The starting design was a 63-residue helical minibinder, modelled with its second helix lying across a methionine-rich face of a TfoX/Sxy family protein from Actinomycetes.

Target sequence: MVYSEDLADRVRATLGPRTPFDERKMFGGLAFLVGMRMAVAVAGNDLMVRVGTDGLAAALDRGAGPMAMGGRTMSGWVLVDGAQVADPDDLDAWLTTGVEVARAEPPRSPR

Starting binder: MESPAYREAKRRFKRAARRFPDPDDVLVALIMAPISPEVKEAAFRVWDRVMSDPEFRREILGQ

A model of the two together, with the target as the first chain:
Amino acid sequence: MVYSEDLADRVRATLGPRTPFDERKMFGGLAFLVGMRMAVAVAGNDLMVRVGTDGLAAALDRGAGPMAMGGRTMSGWVLVDGAQVADPDDLDAWLTTGVEVARAEPPRSPR
Amino acid sequence: MESPAYREAKRRFKRAARRFPDPDDVLVALIMAPISPEVKEAAFRVWDRVMSDPEFRREILGQ
């Protein structure tokens, strides 16, 4: 198992009453999609949260970590340790961020 | 002349786009996969081009 089922269950319980969502497995994690875009994912014991490039600085100030993969930083995403979301209110706040960002922009056409 | 890593990144990007309609999510899925650093670097270049080139986007995403 490459992701925490307990954290995934908590995500389901928080999102289910407020919004339709889909789940999709990927390597290393379980993605939660709202409106066909990944809002958050559970990876190992961490929560990945979509924050958008504009939201990155604020999310880091809230205690999230940068998402660095293959020597590159993914500026639209942060990692939140499972311990940082042990409090349900903290989990709720991070999930709200990811859902709102995922809804905020429709898929863009390239220019 | 495309590098082998770039060709592989294009193939993987196209395949993952069947499961993740948003190209930002496709990039996440590829970066998390157990693929070589060269293919991951190429995936960022594919993503850049998907975001900037409408004909390439249609080729890769089928849109």
């Amino acid at each position: 198992m490459v992701y925490s089922e307990d954290l995934a269950d908590r995500v389901r319980a928080t999102l289910g009453p407020r919004t339709p969502f889909d789940e999709r497995k990927m390597f290393g994690g379980l993605a939660f999609l709202v409106g066909m875009r990944m809002a958050v994912a559970v990876a190992g014991n961490d929560l990945m949260v979509r924050v958008g490039t504009d939201g990155l600085a604020a999310a880091l100030d809230r205690g999230a970590g940068p998402m660095a993969m293959g020597g590159r930083t993914m500026s639209g995403w942060v990692l939140v340790d499972g311990a940082q979301v042990a409090d349900p209110d903290d989990l709720d706040a991070w999930l709200t961020t990811g859902v709102e960002v995922a809804r905020a922009e429709p898929p863009r056409s390239p220019r | 002349m495309e590098s082998p890593a770039y060709r592989e990144a294009k193939r993987r990007f196209k395949r993952a786009a069947r499961r993740f309609p948003d190209p930002d999510d496709v990039l996440v899925a590829l970066i998390m996969a157990p693929i070589s650093p060269e293919v991951k670097e190429a995936a960022f270049r594919v993503w850049d081009r998907v975001m900037s080139d409408p004909e390439f986007r249609r080729e890769i995403l089928g849109q």

Binder V28, I31 and M32 rested among the target's methionines. At one end of that helix, binder D22, D24 and D25 paired with target R50, and at the other, binder A33 and P34 met target F27. All structures and effects on binding here were computed by a structure prediction model, not measured. Each mutant was built on the best design so far, the template, and compared with it.

The first mutant was P34->W, at the binder loop proline lying against target F27. Owing to this edit, the complex was predicted to weaken. W34 touched target V2 instead of F27, and binder D22 lost its packing on target R37. The bulky indole probably could not sit where the compact proline ring had.

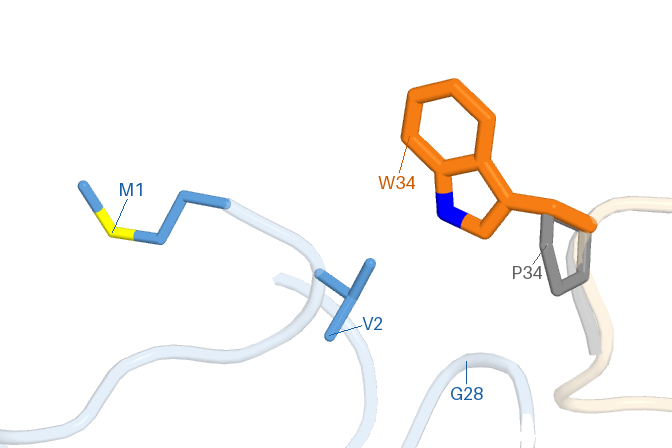
P34->W near target M1, V2 and G28, with the old binder laid onto the new pose; in close-ups the old side chain is gray, the new one orange and target residues blue. Each close-up shows one of several predicted models, with close polar atoms joined by dashes; the text counts only contacts that most of the models share.

Next came R18->K, A33->G and V50->A together. Of those binder residues, only A33 had a steady contact, with target F27. The set was evaluated for its effect on binding, and the computed call was unfavorable. G33 only grazed F27, and binder V28 came off target M74. Glycine may have loosened the loop, but the three edits could not be separated.

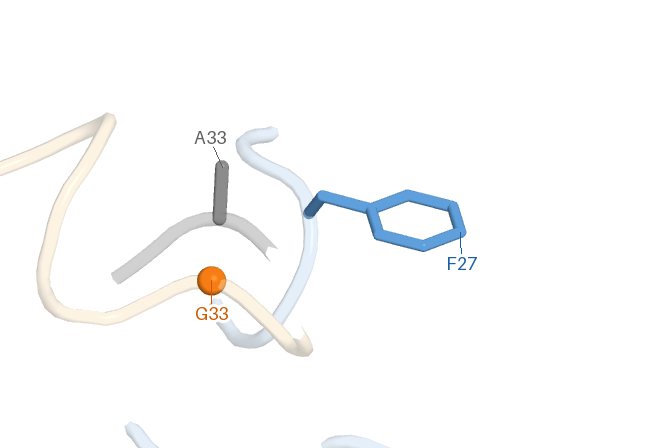
A33->G beside target F27.

Another mutant combined L27->V, I31->Q and A33->Q. On the binder's second helix, L27 had touched target M74 and I31 had touched M69 and M74, while loop residue A33 met target F27. This variant was predicted to bind more tightly than the template. Q31 kept M69, whereas V27 and Q33 only brushed their old partners. Binder V28 traded target M38 and M74 for M67 and M69, and binder F20 picked up target M26. The helix may have settled better among the methionines, though no single edit could take the credit. All three were carried forward.

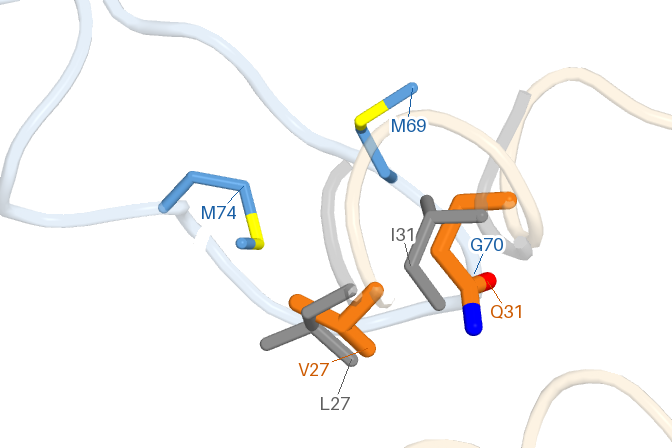
I31->Q and L27->V with target M69, G70 and M74.

P54->G changed a proline in the binder's fourth helix that leaned on target P110. Following the edit, the modelled complex was about equally stable, and the template was kept. G54 had no steady partner, which suggested that this outlying contact contributed little.

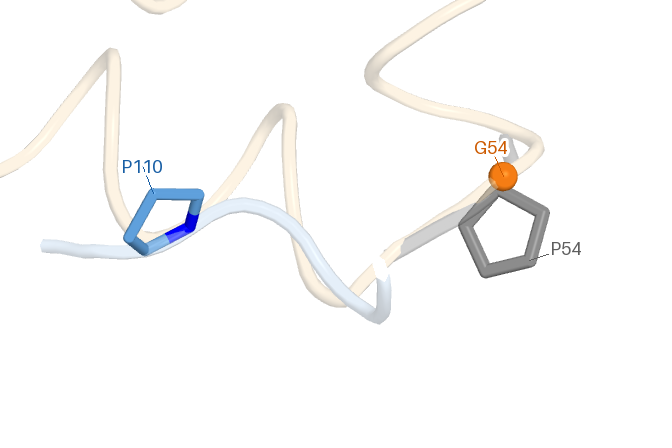
P54->G beside target P110.

D25->N altered a second-helix aspartate that formed a salt bridge with target R50, lay against target M38 and hydrogen-bonded to its backbone. For this edit, the model expected binding to fall sharply. It could no longer place the binder with confidence. Asparagine has nearly the same shape but no charge, and swaps an acceptor oxygen for a donor group, so the carboxylate itself was probably anchoring the complex.

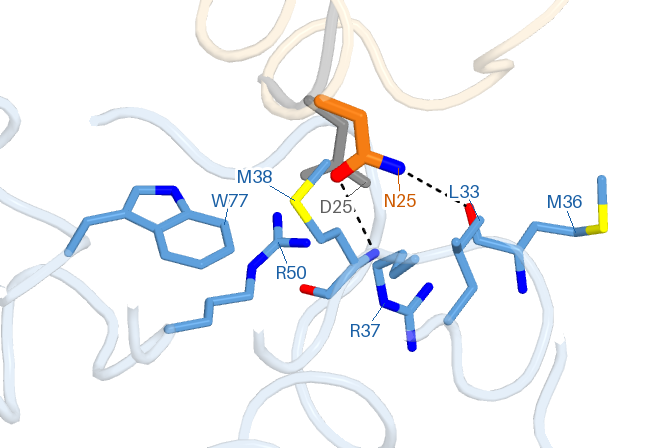
D25->N with target L33, M36, R37, M38, R50 and W77.

Q33->D put an acid at the binder loop position that skimmed target F27. With this edit, the complex was predicted to hold about as before, so Q33 stayed. D33 was just as marginal a contact. Binder M32 lost target G28 and M48, and binder R19 stopped packing on target R24, without apparent cost. Position 33 seemed too peripheral for the charge to matter.

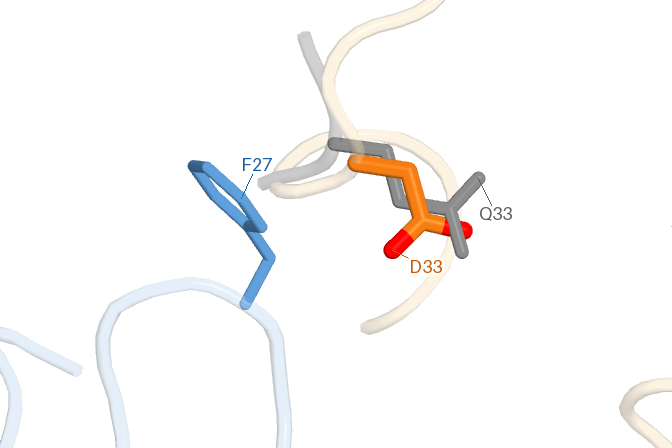
Q33->D beside target F27.

Q31->L replaced the binder glutamine resting on target M69 with a hydrophobic residue. When it was evaluated for binding, the prediction was unfavorable. L31 still met M69, and binder W47 gained target R72 and M74, but binder V28 lost target M69 and binder M32 lost target M48. A branched, wholly nonpolar side chain apparently suited this spot less well, despite the methionines around it.

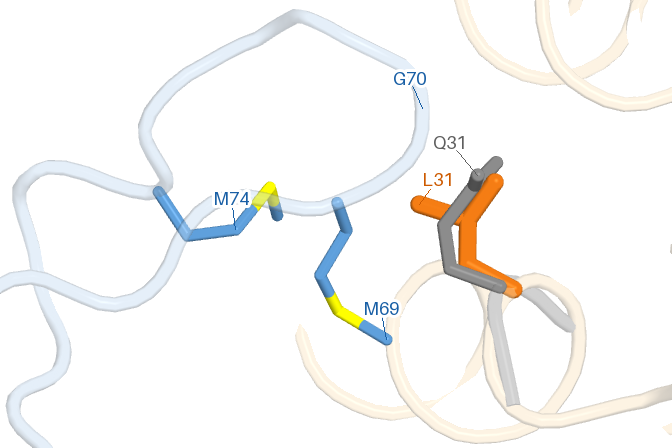
Q31->L with target M69, G70 and M74.

Q31->K tried a long, charged side chain in place of the same glutamine on target M69. The modelled complex bound more tightly than the template. K31 lay along target M67, M69 and M74 and hydrogen-bonded to the backbone of target A68. Binder V27 now packed on target M69 and M74, while binder V28 left M67 and M69 for M26. Lysine probably served two purposes, with its methylenes covering the methionines and its amine reaching a carbonyl, which leucine could not do. This became the template.

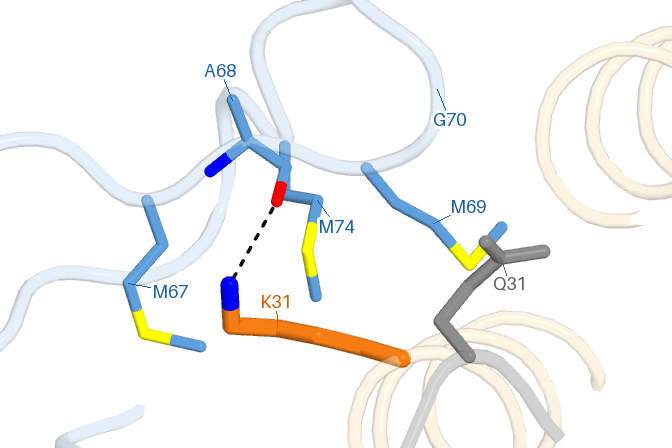
Q31->K with target M67, A68, M69, G70 and M74.

A43->E enlarged a residue in the binder's third helix that was only just in reach of target M69. For this edit, the model expected a steep drop in binding. E43 hardly touched M69 either, but other contacts moved. The binder's first helix gained target F27 and M69, while binder P21 and D22 lost their packing on target M36 and R37. A larger, charged residue may have disturbed how the helices sat, though its own contacts did not explain the loss.

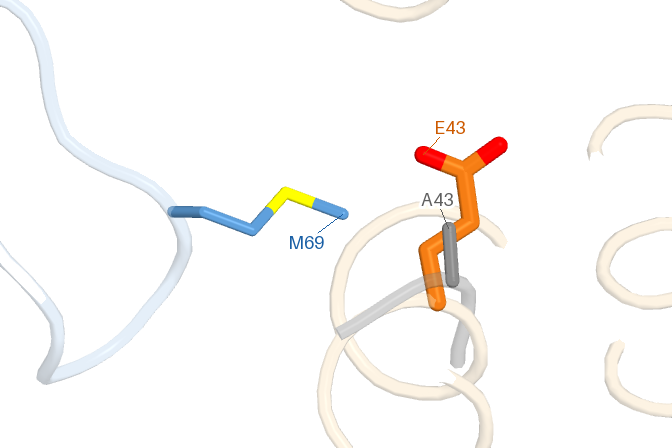
A43->E near target M69, with the old binder laid onto the new pose.

F20->I, D22->W and D25->E were made together. Binder loop residue F20 had covered target R24, M26, A31 and M38, D22 had paired with target R37 and R50, and D25 had held target R50 and M38. Owing to these edits, the complex was predicted to weaken greatly. The pose shifted, and I20 kept only M26. W22 lay against target M36, R37 and R108 with no salt bridges. E25 retained the aspartate's interactions and added R37, so the lost ring at 20 and lost charge at 22 were plausible causes, though the longer acid could not be cleared.

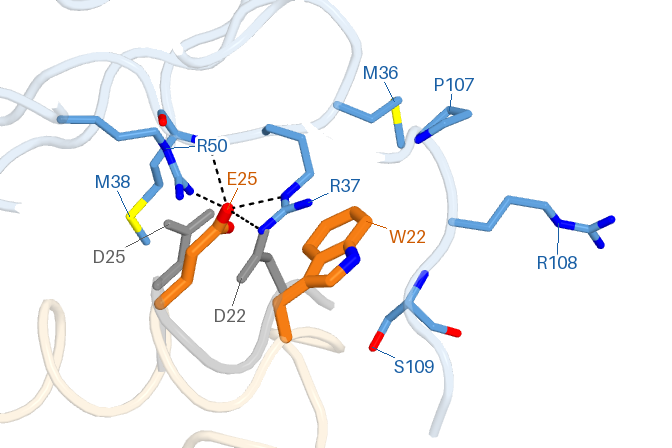
D22->W and D25->E with target M36, R37, M38, R50, P107, R108 and S109.

D22->L changed only the binder aspartate that bridged target R37 and R50. Its computed effect on binding was strongly unfavorable. L22 still leaned on R37, but both salt bridges were gone, and binder V27, V28 and K31 each lost a target methionine. As with tryptophan, nonpolar contact seemed a poor substitute for a negative charge beside these arginines.

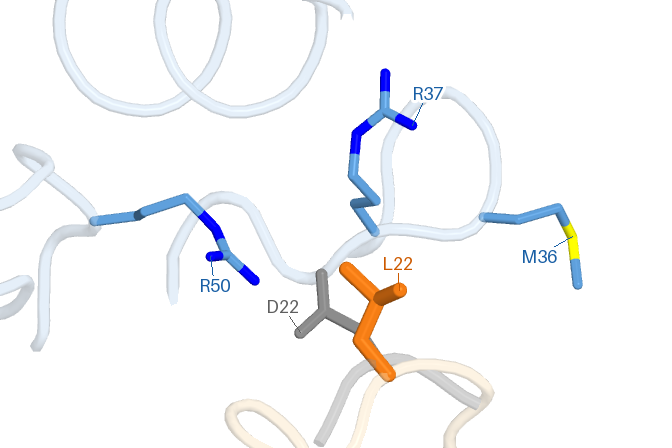
D22->L with target M36, R37 and R50.

D25->N returned alongside K40->R and R57->E. Binder D25 had held target R50 and M38, K40 in the third helix had rested on target M69, and R57 in the fourth had grazed target S109 and P110. The variant was predicted to bind far less tightly than the template, and no reliable pose emerged. D25->N had done that alone on an earlier template, so little could be learned about the other two edits.

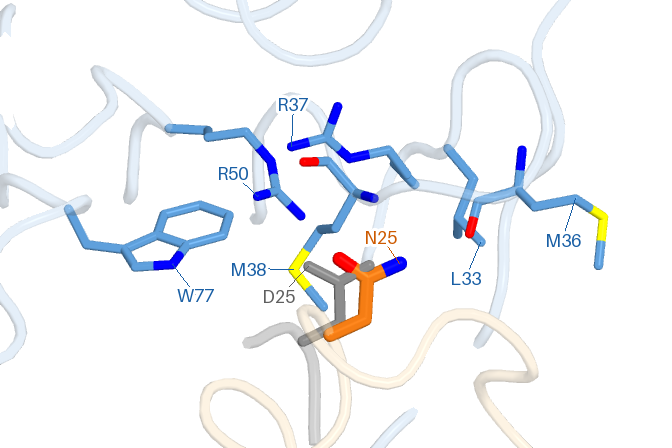
D25->N with target L33, M36, R37, M38, R50 and W77, the variant laid onto the earlier design's pose.

D25->I was combined with E41->D and R57->F. Besides the aspartate at target R50 and M38, this changed binder E41, which touched target G70, and binder R57, at the fringe of target S109 and P110. Following these edits, the complex was computed to be much less stable. Again the binder's position was uncertain. Isoleucine can form neither the salt bridge nor the side-chain hydrogen bond, making it the likeliest cause, although it was not tested alone.

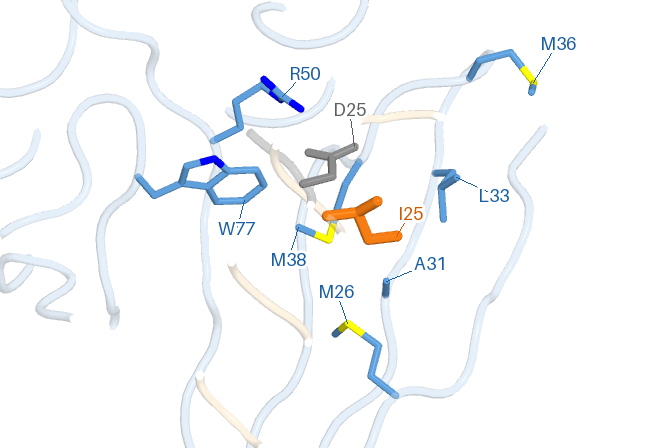
D25->I with target M26, A31, L33, M36, M38, R50 and W77.

R19->K edited a residue in the binder's first helix that lay against target R24, hydrogen-bonded to it through the backbone, and also bonded to the backbone of target K25. The model expected binding to hold, and the template was unchanged. K19 reproduced all of those interactions, suggesting that a long, flexible side chain with a donor at its tip was enough.

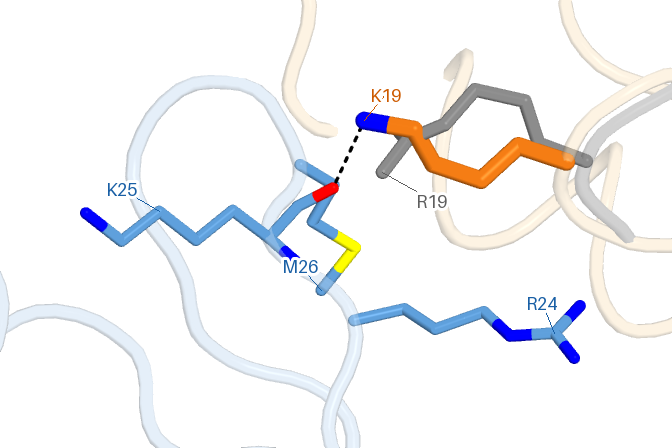
R19->K with target R24, K25 and M26.

V27->N made a polar residue of the binder valine sitting on target M69 and M74. As a result, the modelled complex weakened sharply. N27 left M69 and barely reached M74, and binder V28 lost target M26 and M48. A new salt bridge from binder E41 to target R72 did not make up for it. A short amide was probably a poor cover for the methionines.

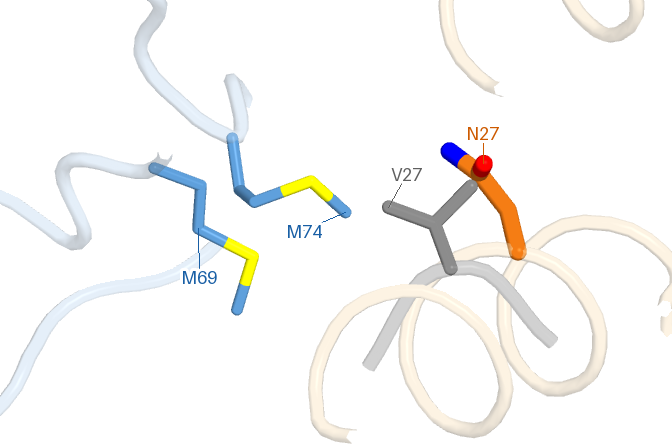
V27->N with target M69 and M74.

P34->D revisited the binder proline against target F27. The predicted effect on binding was unfavorable. D34 still touched F27, though binder V28 lost target M26. Since tryptophan had also fared worse, proline may have helped both by stiffening the loop and by offering a small nonpolar face to the aromatic ring.

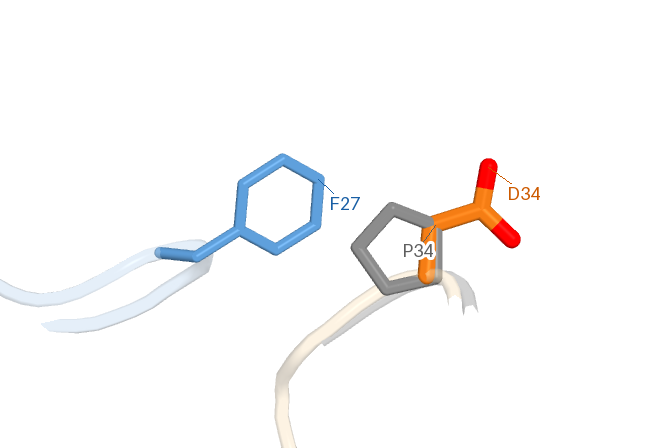
P34->D beside target F27.

R19->Y, K40->R and V50->L went in together. Binder R19 had engaged target R24 and K25, K40 had rested on target M69, and V50 had skimmed target P110. This variant was expected to bind much less tightly than the template. Y19 kept the backbone bond to R24 but lost the packing and the K25 bond. R40 only grazed M69, L50 had no steady partner, and binder K31 and F44 both lost target M74. Tyrosine's failure to do what arginine and lysine did may have contributed, but the blame could not be assigned to one edit.

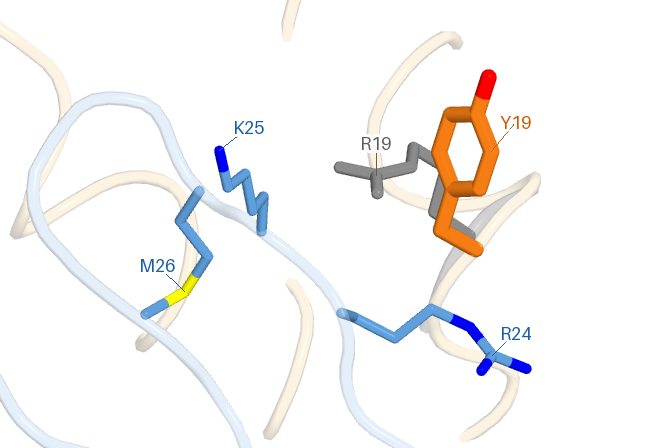
R19->Y with target R24, K25 and M26.

The best design overall was the Q31->K mutant, which differed from the start by L27->V, I31->K and A33->Q. It had a confidently modelled interface and was predicted to bind far better than the starting design.

Final binder: MESPAYREAKRRFKRAARRFPDPDDVVVALKMQPISPEVKEAAFRVWDRVMSDPEFRREILGQ

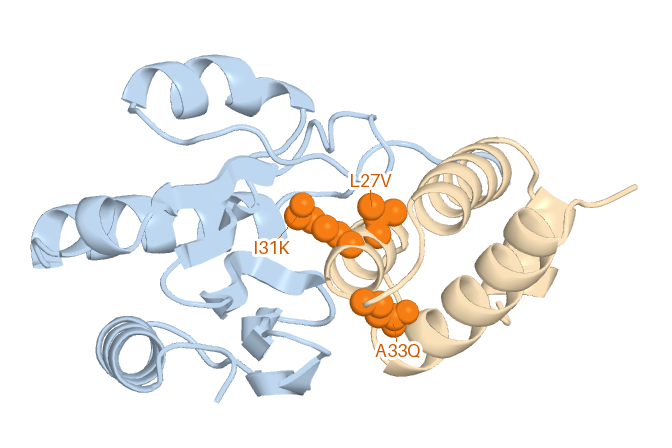
The whole final complex, with the target pale blue, the binder pale orange and side chains that differ from the start as orange spheres.

For this target, the predictions favored aspartates at binder 22 and 25, facing target R37, R50 and the M38 backbone. Across the methionine-rich face they favored nonpolar side chains, with valine at binder 27 and the unchanged F20, V28, M32 and F44, plus a lysine at 31 that could cover methionines and reach the target A68 backbone. Binder 19 did equally well as arginine or lysine against target R24 and K25, and binder 34 did best as proline against target F27. Positions 33 and 54 tolerated the single edits tried. The changes to avoid, by the same predictions, were removing either of those two acids, or putting asparagine at 27, leucine at 31, tryptophan or aspartate at 34, or glutamate at 43.